Student: How does a binder hold a surface where greasy leucines lie beside charged arginines and exposed backbone? That is the problem posed by this site on ABC-three component system middle component 2, from Curtobacterium.

The target sequence is: MRLLGTGLEASLRVMVALDVLQPERHSIDDLMVFDHLCMHSADFDGPESLHPALPLRAADLGARRAQVRTAVELLAHRGLAQLHPAADSIQVMAGLNTRSVVASLRASYLRDYRVRADWVRDGEFISTPERTSATLRDIVSTWSTIEGSIDDSD

The starting design, a 94-residue minibinder, is: MKKKEISPEELEKVEEEAEDIIPGLEEAFNKKDEKKMREIFDKNKELVDKVFDIGKKRGVDLKKLVEGGDEPDIYLIVLIFYILIPFIFLDFAQ

In silico complex, binder last:
């Protein structure tokens, strides 16, 4: 239950994502979409997914966004992310030493995540705010169709 | 279930003590000195165990996360320790 859902574990994934995406600046929504695709890449014709198929429902967006925000805050406290305020958003990029830290890590989970992260980056799913919004709608809409068929009333 | 067995004052002291060993851990990490990282953890075993125990109670399952070959990934273990300290503080600073 607790292995992949904690804010700390999300921090490690987001750190790798930021390393892959640097020097780009990204919103919390960009990172949320990016991380979802990395974990569930097979659902989008990518590599084998790291996690069982677990749809991102519209009702879950607030909680998921909060998890990513916490992950980013933890990284920023340690200089592994940089936060740049913008008009109505916070833009996030890798810290100065993030590449060096990620390069030192040997854990298979993060290496496997990196493979998916490279794939997601190359697919340009979050290259513009319009692409991020469209991708998020596709993620949520696909679950809404499946949910209606399964009759999930919760 | 939420169990808070440690006082805010004791938690603050754990945070301060853990921060004291961070510079040595950072230096060893950057030099890829695995022996030194283990030495620092061994010298501070009670403190390190307490920090990881707090993390475990909050859902961090270190064992599977650090697997990567013949042995656990000491670099990731040190990084998790490094990140856990502000995680603990943020949770209690609400």
């Amino acid at each position: 239950m607790r292995l992949l859902g904690t804010g700390l574990e999300a921090s490690l994934r987001v750190m790798v994502a930021l390393d892959v995406l640097q020097p780009e600046r990204h919103s919390i929504d960009d990172l949320m979409v990016f991380d979802h695709l990395c974990m569930h890449s097979a659902d989008f014709d990518g590599p084998e997914s790291l996690h069982p198929a677990l749809p991102l429902r519209a009702a879950d967006l607030g909680a998921r966004r909060a998890q990513v925000r916490t992950a980013v805050e933890l990284l920023a406290h340690r200089g592994l992310a940089q936060l740049h305020p913008a008009a109505d958003s916070i833009q996030v990029m890798a810290g100065l030493n993030t590449r060096s830290v990620v390069a030192s890590l040997r854990a298979s989970y993060l290496r496997d995540y990196r493979v998916r992260a490279d794939w997601v980056r190359d697919g340009e799913f979050i290259s513009t705010p319009e692409r991020t919004s469209a991708t998020l709608r596709d993620i949520v809409s696909t679950w809404s169709t499946i949910e209606g068929s399964i009759d999930d009333s919760d | 279930m939420k169990k808070k067995e440690i006082s805010p004052e004791e938690l603050e002291k754990v945070e301060e003590e853990a921060e004291d060993i961070i510079p040595g851990l950072e230096e060893a990490f950057n030099k890829k000195d695995e022996k030194k990282m283990r030495e620092i953890f061994d010298k501070n075993k009670e403190l390190v165990d307490k920090v990881f125990d707090i993390g475990k109670k909050r859902g961090v399952d270190l064992k599977k996360l650090v697997e990567g070959g013949d042995e656990p990934d000491i670099y990731l273990i040190v990084l998790i320790f490094y990140i856990l300290i502000p995680f603990i503080f943020l949770d209690f600073a609400q």

Tutor: Leucines generally suit nonpolar partners, while arginines and backbone need polar ones or water. Every structure and binding change here comes from a prediction model, and none is measured. Each round compares one change to the binder with the parent, the best design so far.

Student: What does P86R do, in the binder's fourth helix?

Tutor: It is predicted to weaken binding greatly. Pro86 rests against target Leu74, His77 and Arg78, whereas the arginine variant cannot be placed on the target with confidence. A long, positive side chain probably fits poorly beside Arg78.

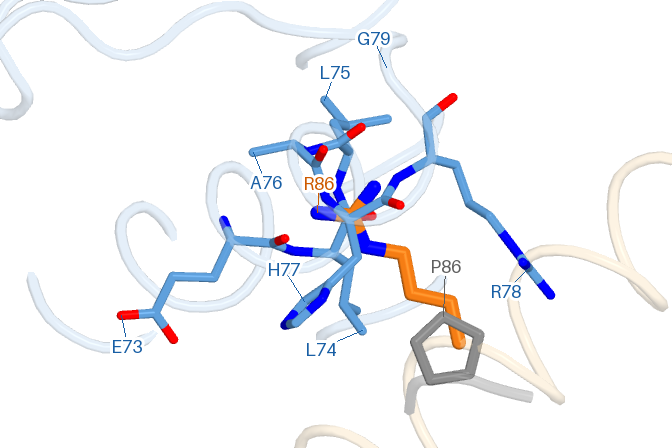
P86R overlaid on the parent's pose near target Leu74, His77 and Arg78, with the old side chain gray, the new one orange and target residues blue. Here and below, any dashes link polar atoms that lie close in one sampled model; the text follows the consensus of the predictions, so the two can differ.

Student: And V60L, in a loop?

Tutor: That is a far poorer predicted binder. Both side chains touch target Leu8, and binder Arg58, Leu84 and Phe87 even gain contact with target Leu4. The contacts do not explain the loss.

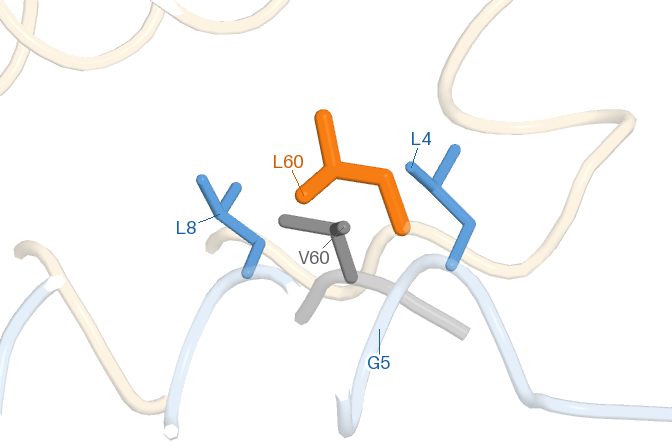
V60L with target Leu4, Gly5 and Leu8.

Student: What about F29D, in the first helix?

Tutor: Predicted binding is about the same. Phe29 lies against target Val101 and Ser104, while aspartate makes no lasting contact. Binder Glu19 also loses its salt bridge to target Arg78, amid other small rearrangements. Neither ring nor bridge seems essential, but the parent stays.

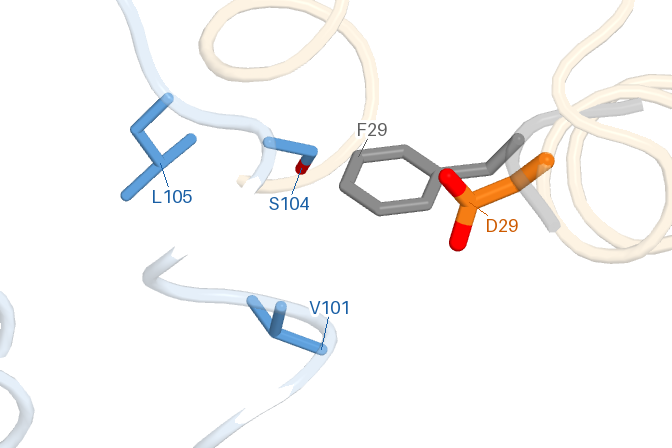
F29D with target Val101, Ser104 and Leu105.

Student: How does L79F fare, in the fourth helix?

Tutor: It is expected to reduce affinity. Leu79 nestles among target Leu12, Met15, Val101 and Leu105. Phenylalanine trades Leu105 for Leu80, the binder shifts, and contacts with target Leu8, His77 and Arg78 are lost. The ring may be too bulky for this hollow.

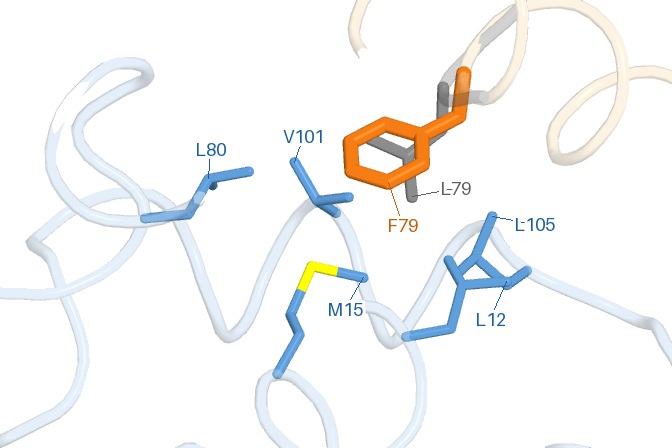
L79F with target Leu12, Met15, Leu80, Val101 and Leu105.

Student: What happens with G68Q, in the loop before that helix?

Tutor: The variant is predicted to bind much worse. Gly68 only grazes target residues 106 to 108. Glutamine meets Ala107 and hydrogen-bonds to the Ser108 backbone, but binder Arg38 now sits near target Arg106. Repulsion between them may outweigh the new bond.

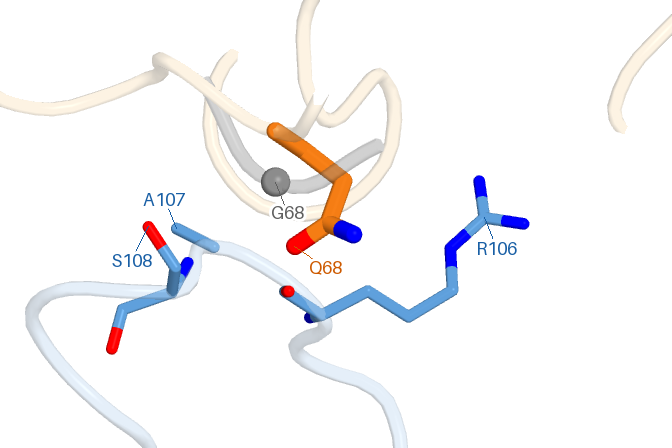
G68Q with target Arg106, Ala107 and Ser108.

Student: And L90Q, near the binder's tail?

Tutor: It is predicted to weaken binding. Leu90 covers target Leu74, while glutamine merely brushes His77. Binder Phe87 gains contact with target Gly7, but that apparently cannot replace the nonpolar cover.

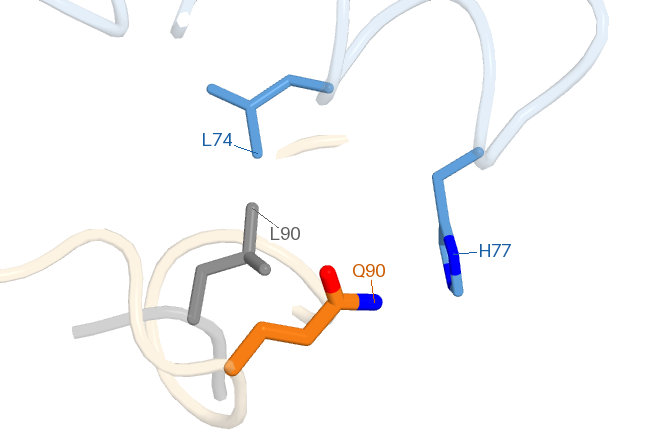
L90Q with target Leu74 and His77.

Student: What does I80L do, in the fourth helix?

Tutor: Expected affinity falls sharply. Ile80 touches target Leu12, and leucine touches both Leu12 and Leu8, so no lost contact accounts for it. The position of the side chain's branch may matter to the fit.

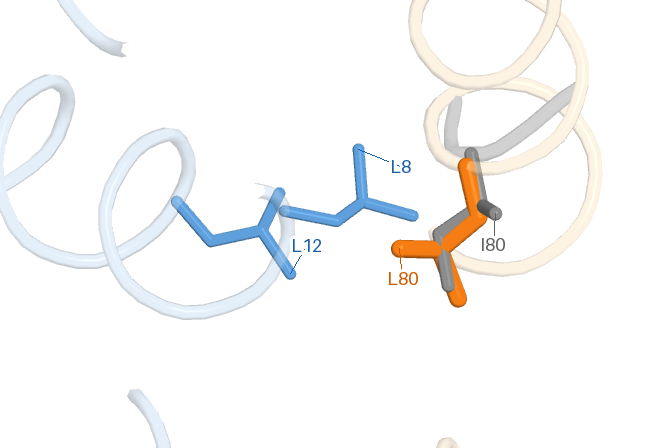
I80L with target Leu8 and Leu12.

Student: How about G68N, back in the loop?

Tutor: It is predicted to strengthen binding, and becomes the parent. Where glycine hardly reaches the target, asparagine leans on Arg106 and hydrogen-bonds to Arg111. It is one carbon shorter than glutamine, which perhaps places its amide better among these arginines.

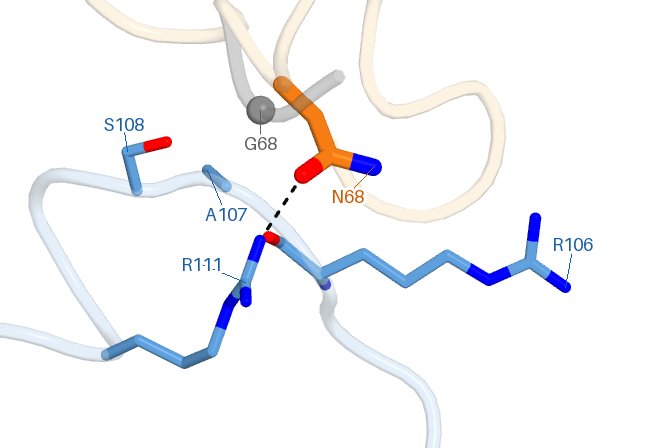
G68N with target Arg106, Ala107, Ser108 and Arg111.

Student: What does G69S do next door?

Tutor: It makes a poorer predicted binder. Glycine and serine both just skim target Ser108. However, binder Glu67 loses its backbone hydrogen bond to Ser108, and Asn68 loses both arginine contacts. Glycine probably allows a loop shape that positions its neighbours.

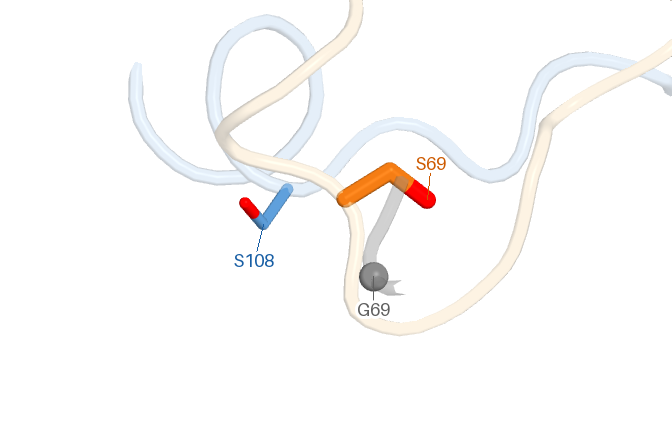
G69S near target Ser108, with the parent overlaid on the new pose.

Student: And D73K, further along the loop?

Tutor: It is expected to reduce affinity severely. Asp73 sits against target Arg106 and Ala107 and hydrogen-bonds to their backbone; with lysine, no reliable arrangement of the complex emerges. Lysine cannot accept hydrogen bonds as aspartate does, and its positive charge is probably unwelcome beside Arg106.

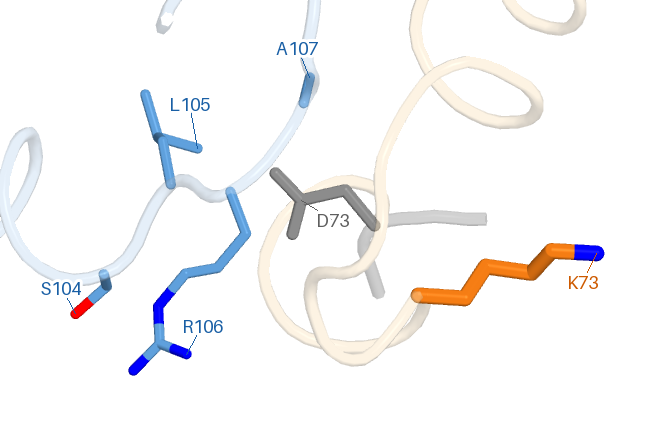
D73K with target Ser104, Leu105, Arg106 and Ala107.

Student: What about D91E, in the tail?

Tutor: Predicted affinity is essentially unchanged, so Asp91 stays. Neither acid keeps a contact with the target, and a new touch between binder Phe87 and target Thr70 brings no evident benefit.

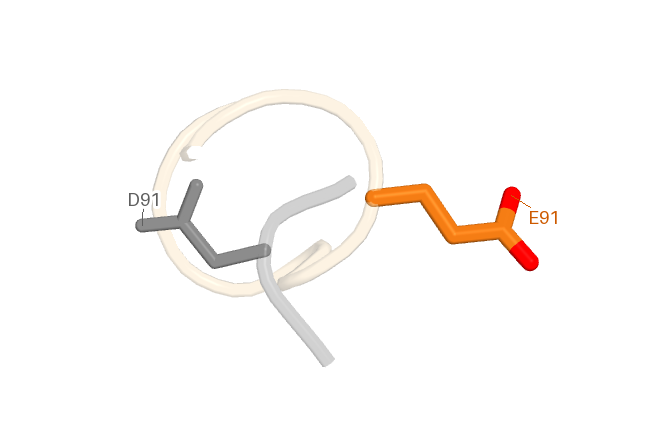
D91E with the parent overlaid on the new pose and no target residue close enough to draw.

Student: How does Y82F fare, in the fourth helix?

Tutor: It is predicted to bind about as well, and Tyr82 is kept. Phenylalanine loses tyrosine's packing against target Arg78 but keeps the hydrogen bond to it. That bond uses the binder's backbone, which may be why the hydroxyl is dispensable.

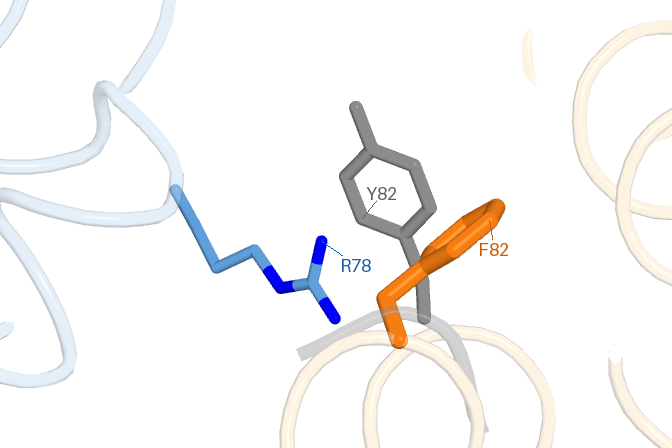
Y82F with target Arg78.

Student: And L79R, in the same helix?

Tutor: That is a much poorer predicted binder. In this parent, Leu79 touches target Met15, Val101 and Leu105; with arginine, the binder's placement becomes uncertain. Burying a charge among those nonpolar groups is probably costly.

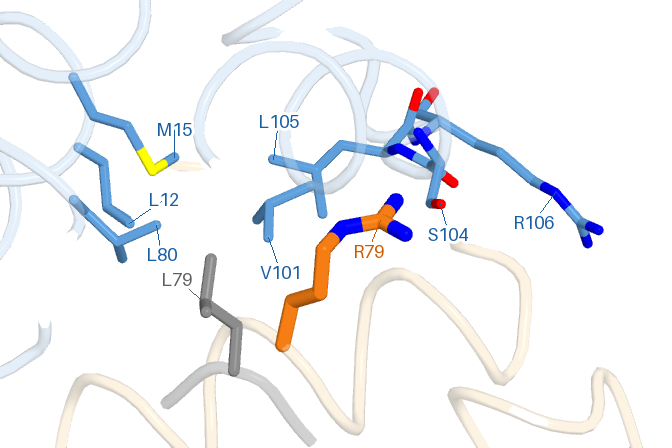
L79R overlaid on the parent's pose, with target residues including Leu12, Met15, Val101 and Leu105.

Student: What about L79I?

Tutor: Expected affinity holds roughly level, so Leu79 remains. Isoleucine keeps only target Val101 of leucine's three partners. Taken with phenylalanine and arginine, this suggests that modest size and nonpolar character matter more here than each individual contact.

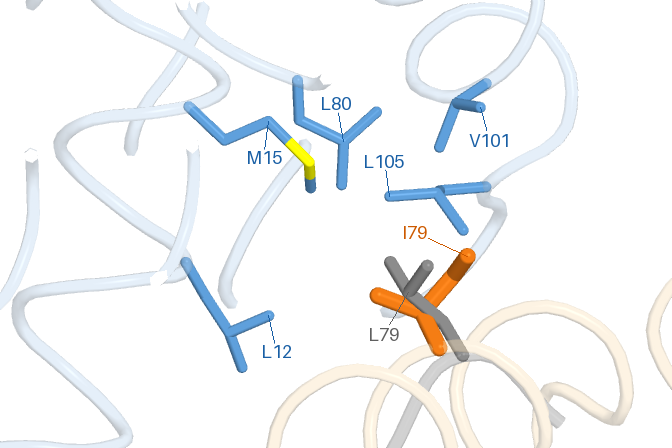
L79I with target Leu12, Met15, Leu80, Val101 and Leu105.

Student: What does F87Y do, toward the end of that helix?

Tutor: It is expected to enhance affinity, and is carried forward as the parent. Phe87 touches only target Leu74. Tyrosine keeps that contact, adds Leu4, Gly7 and Leu8, and hydrogen-bonds to the backbone of Leu4 and Gly5. Binder Ile83 also reaches target Leu74. The hydroxyl probably anchors the ring where it can cover more nonpolar surface.

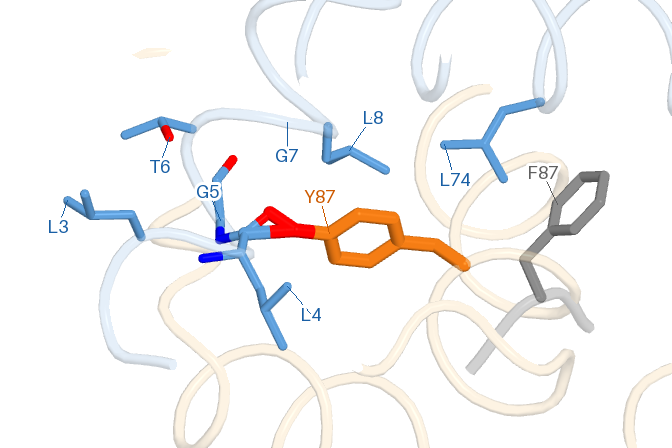
F87Y with target residues including Leu4, Gly5, Gly7, Leu8 and Leu74.

Student: And I83R, one helical turn back?

Tutor: It is predicted to bind worse. Ile83 spans target Leu8 and Leu74. Arginine leaves both for Arg78 and Leu80, hydrogen-bonding to the Arg78 backbone, while binder Glu19 loses its salt bridge. The new bonds seem not to repay the lost leucine packing.

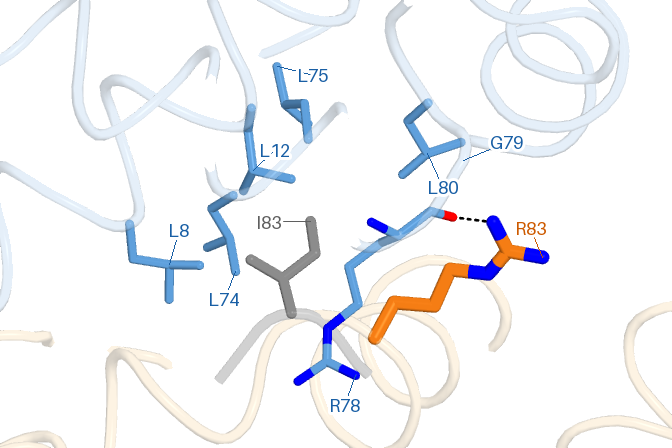
I83R with target residues including Leu8, Leu74, Arg78 and Leu80.

Student: Which design comes out best overall?

Tutor: The one carrying G68N and F87Y, a better predicted binder than the start, with a confidently modelled interface. In this complex Asn68 still meets target Arg106, though its bond to Arg111 is absent, so that bond deserves only cautious credit.

Its sequence is: MKKKEISPEELEKVEEEAEDIIPGLEEAFNKKDEKKMREIFDKNKELVDKVFDIGKKRGVDLKKLVENGDEPDIYLIVLIFYILIPYIFLDFAQ

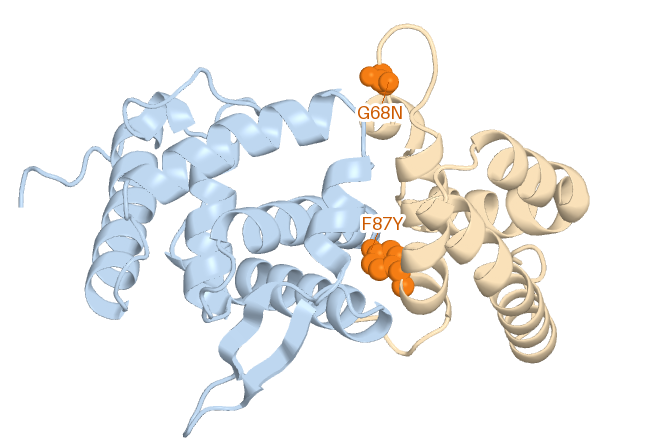
The whole final complex, with the target pale blue, the binder pale orange and the changed side chains, Asn68 and Tyr87, as orange spheres.

Student: So what does this target want from a binder?

Tutor: The predictions favor a closely fitted nonpolar helix face with precise polar contacts at its edges. Binder Leu76, Leu79, Ile80 and Ile83 cover the patch around target Leu8, Leu12, Met15, Leu74 and Leu105. They favor leucine or isoleucine at 79, isoleucine at 80 and 83, valine at 60, proline at 86 and leucine at 90.

At one edge, they favor tyrosine at binder position 87, reaching the backbone of target Leu4 and Gly5. At the other, they favor Asn68, Gly69 and Asp73 along target residues 106 to 108. Binder positions 29, 82 and 91 tolerate the changes tried.

They disfavor positive charge at 73, 79, 83 and 86, a bulky ring at 79, and glutamine at 68 or 90. Even leucine in place of Val60 or Ile80 is predicted to weaken binding greatly, so added contacts alone are no guide to a better design.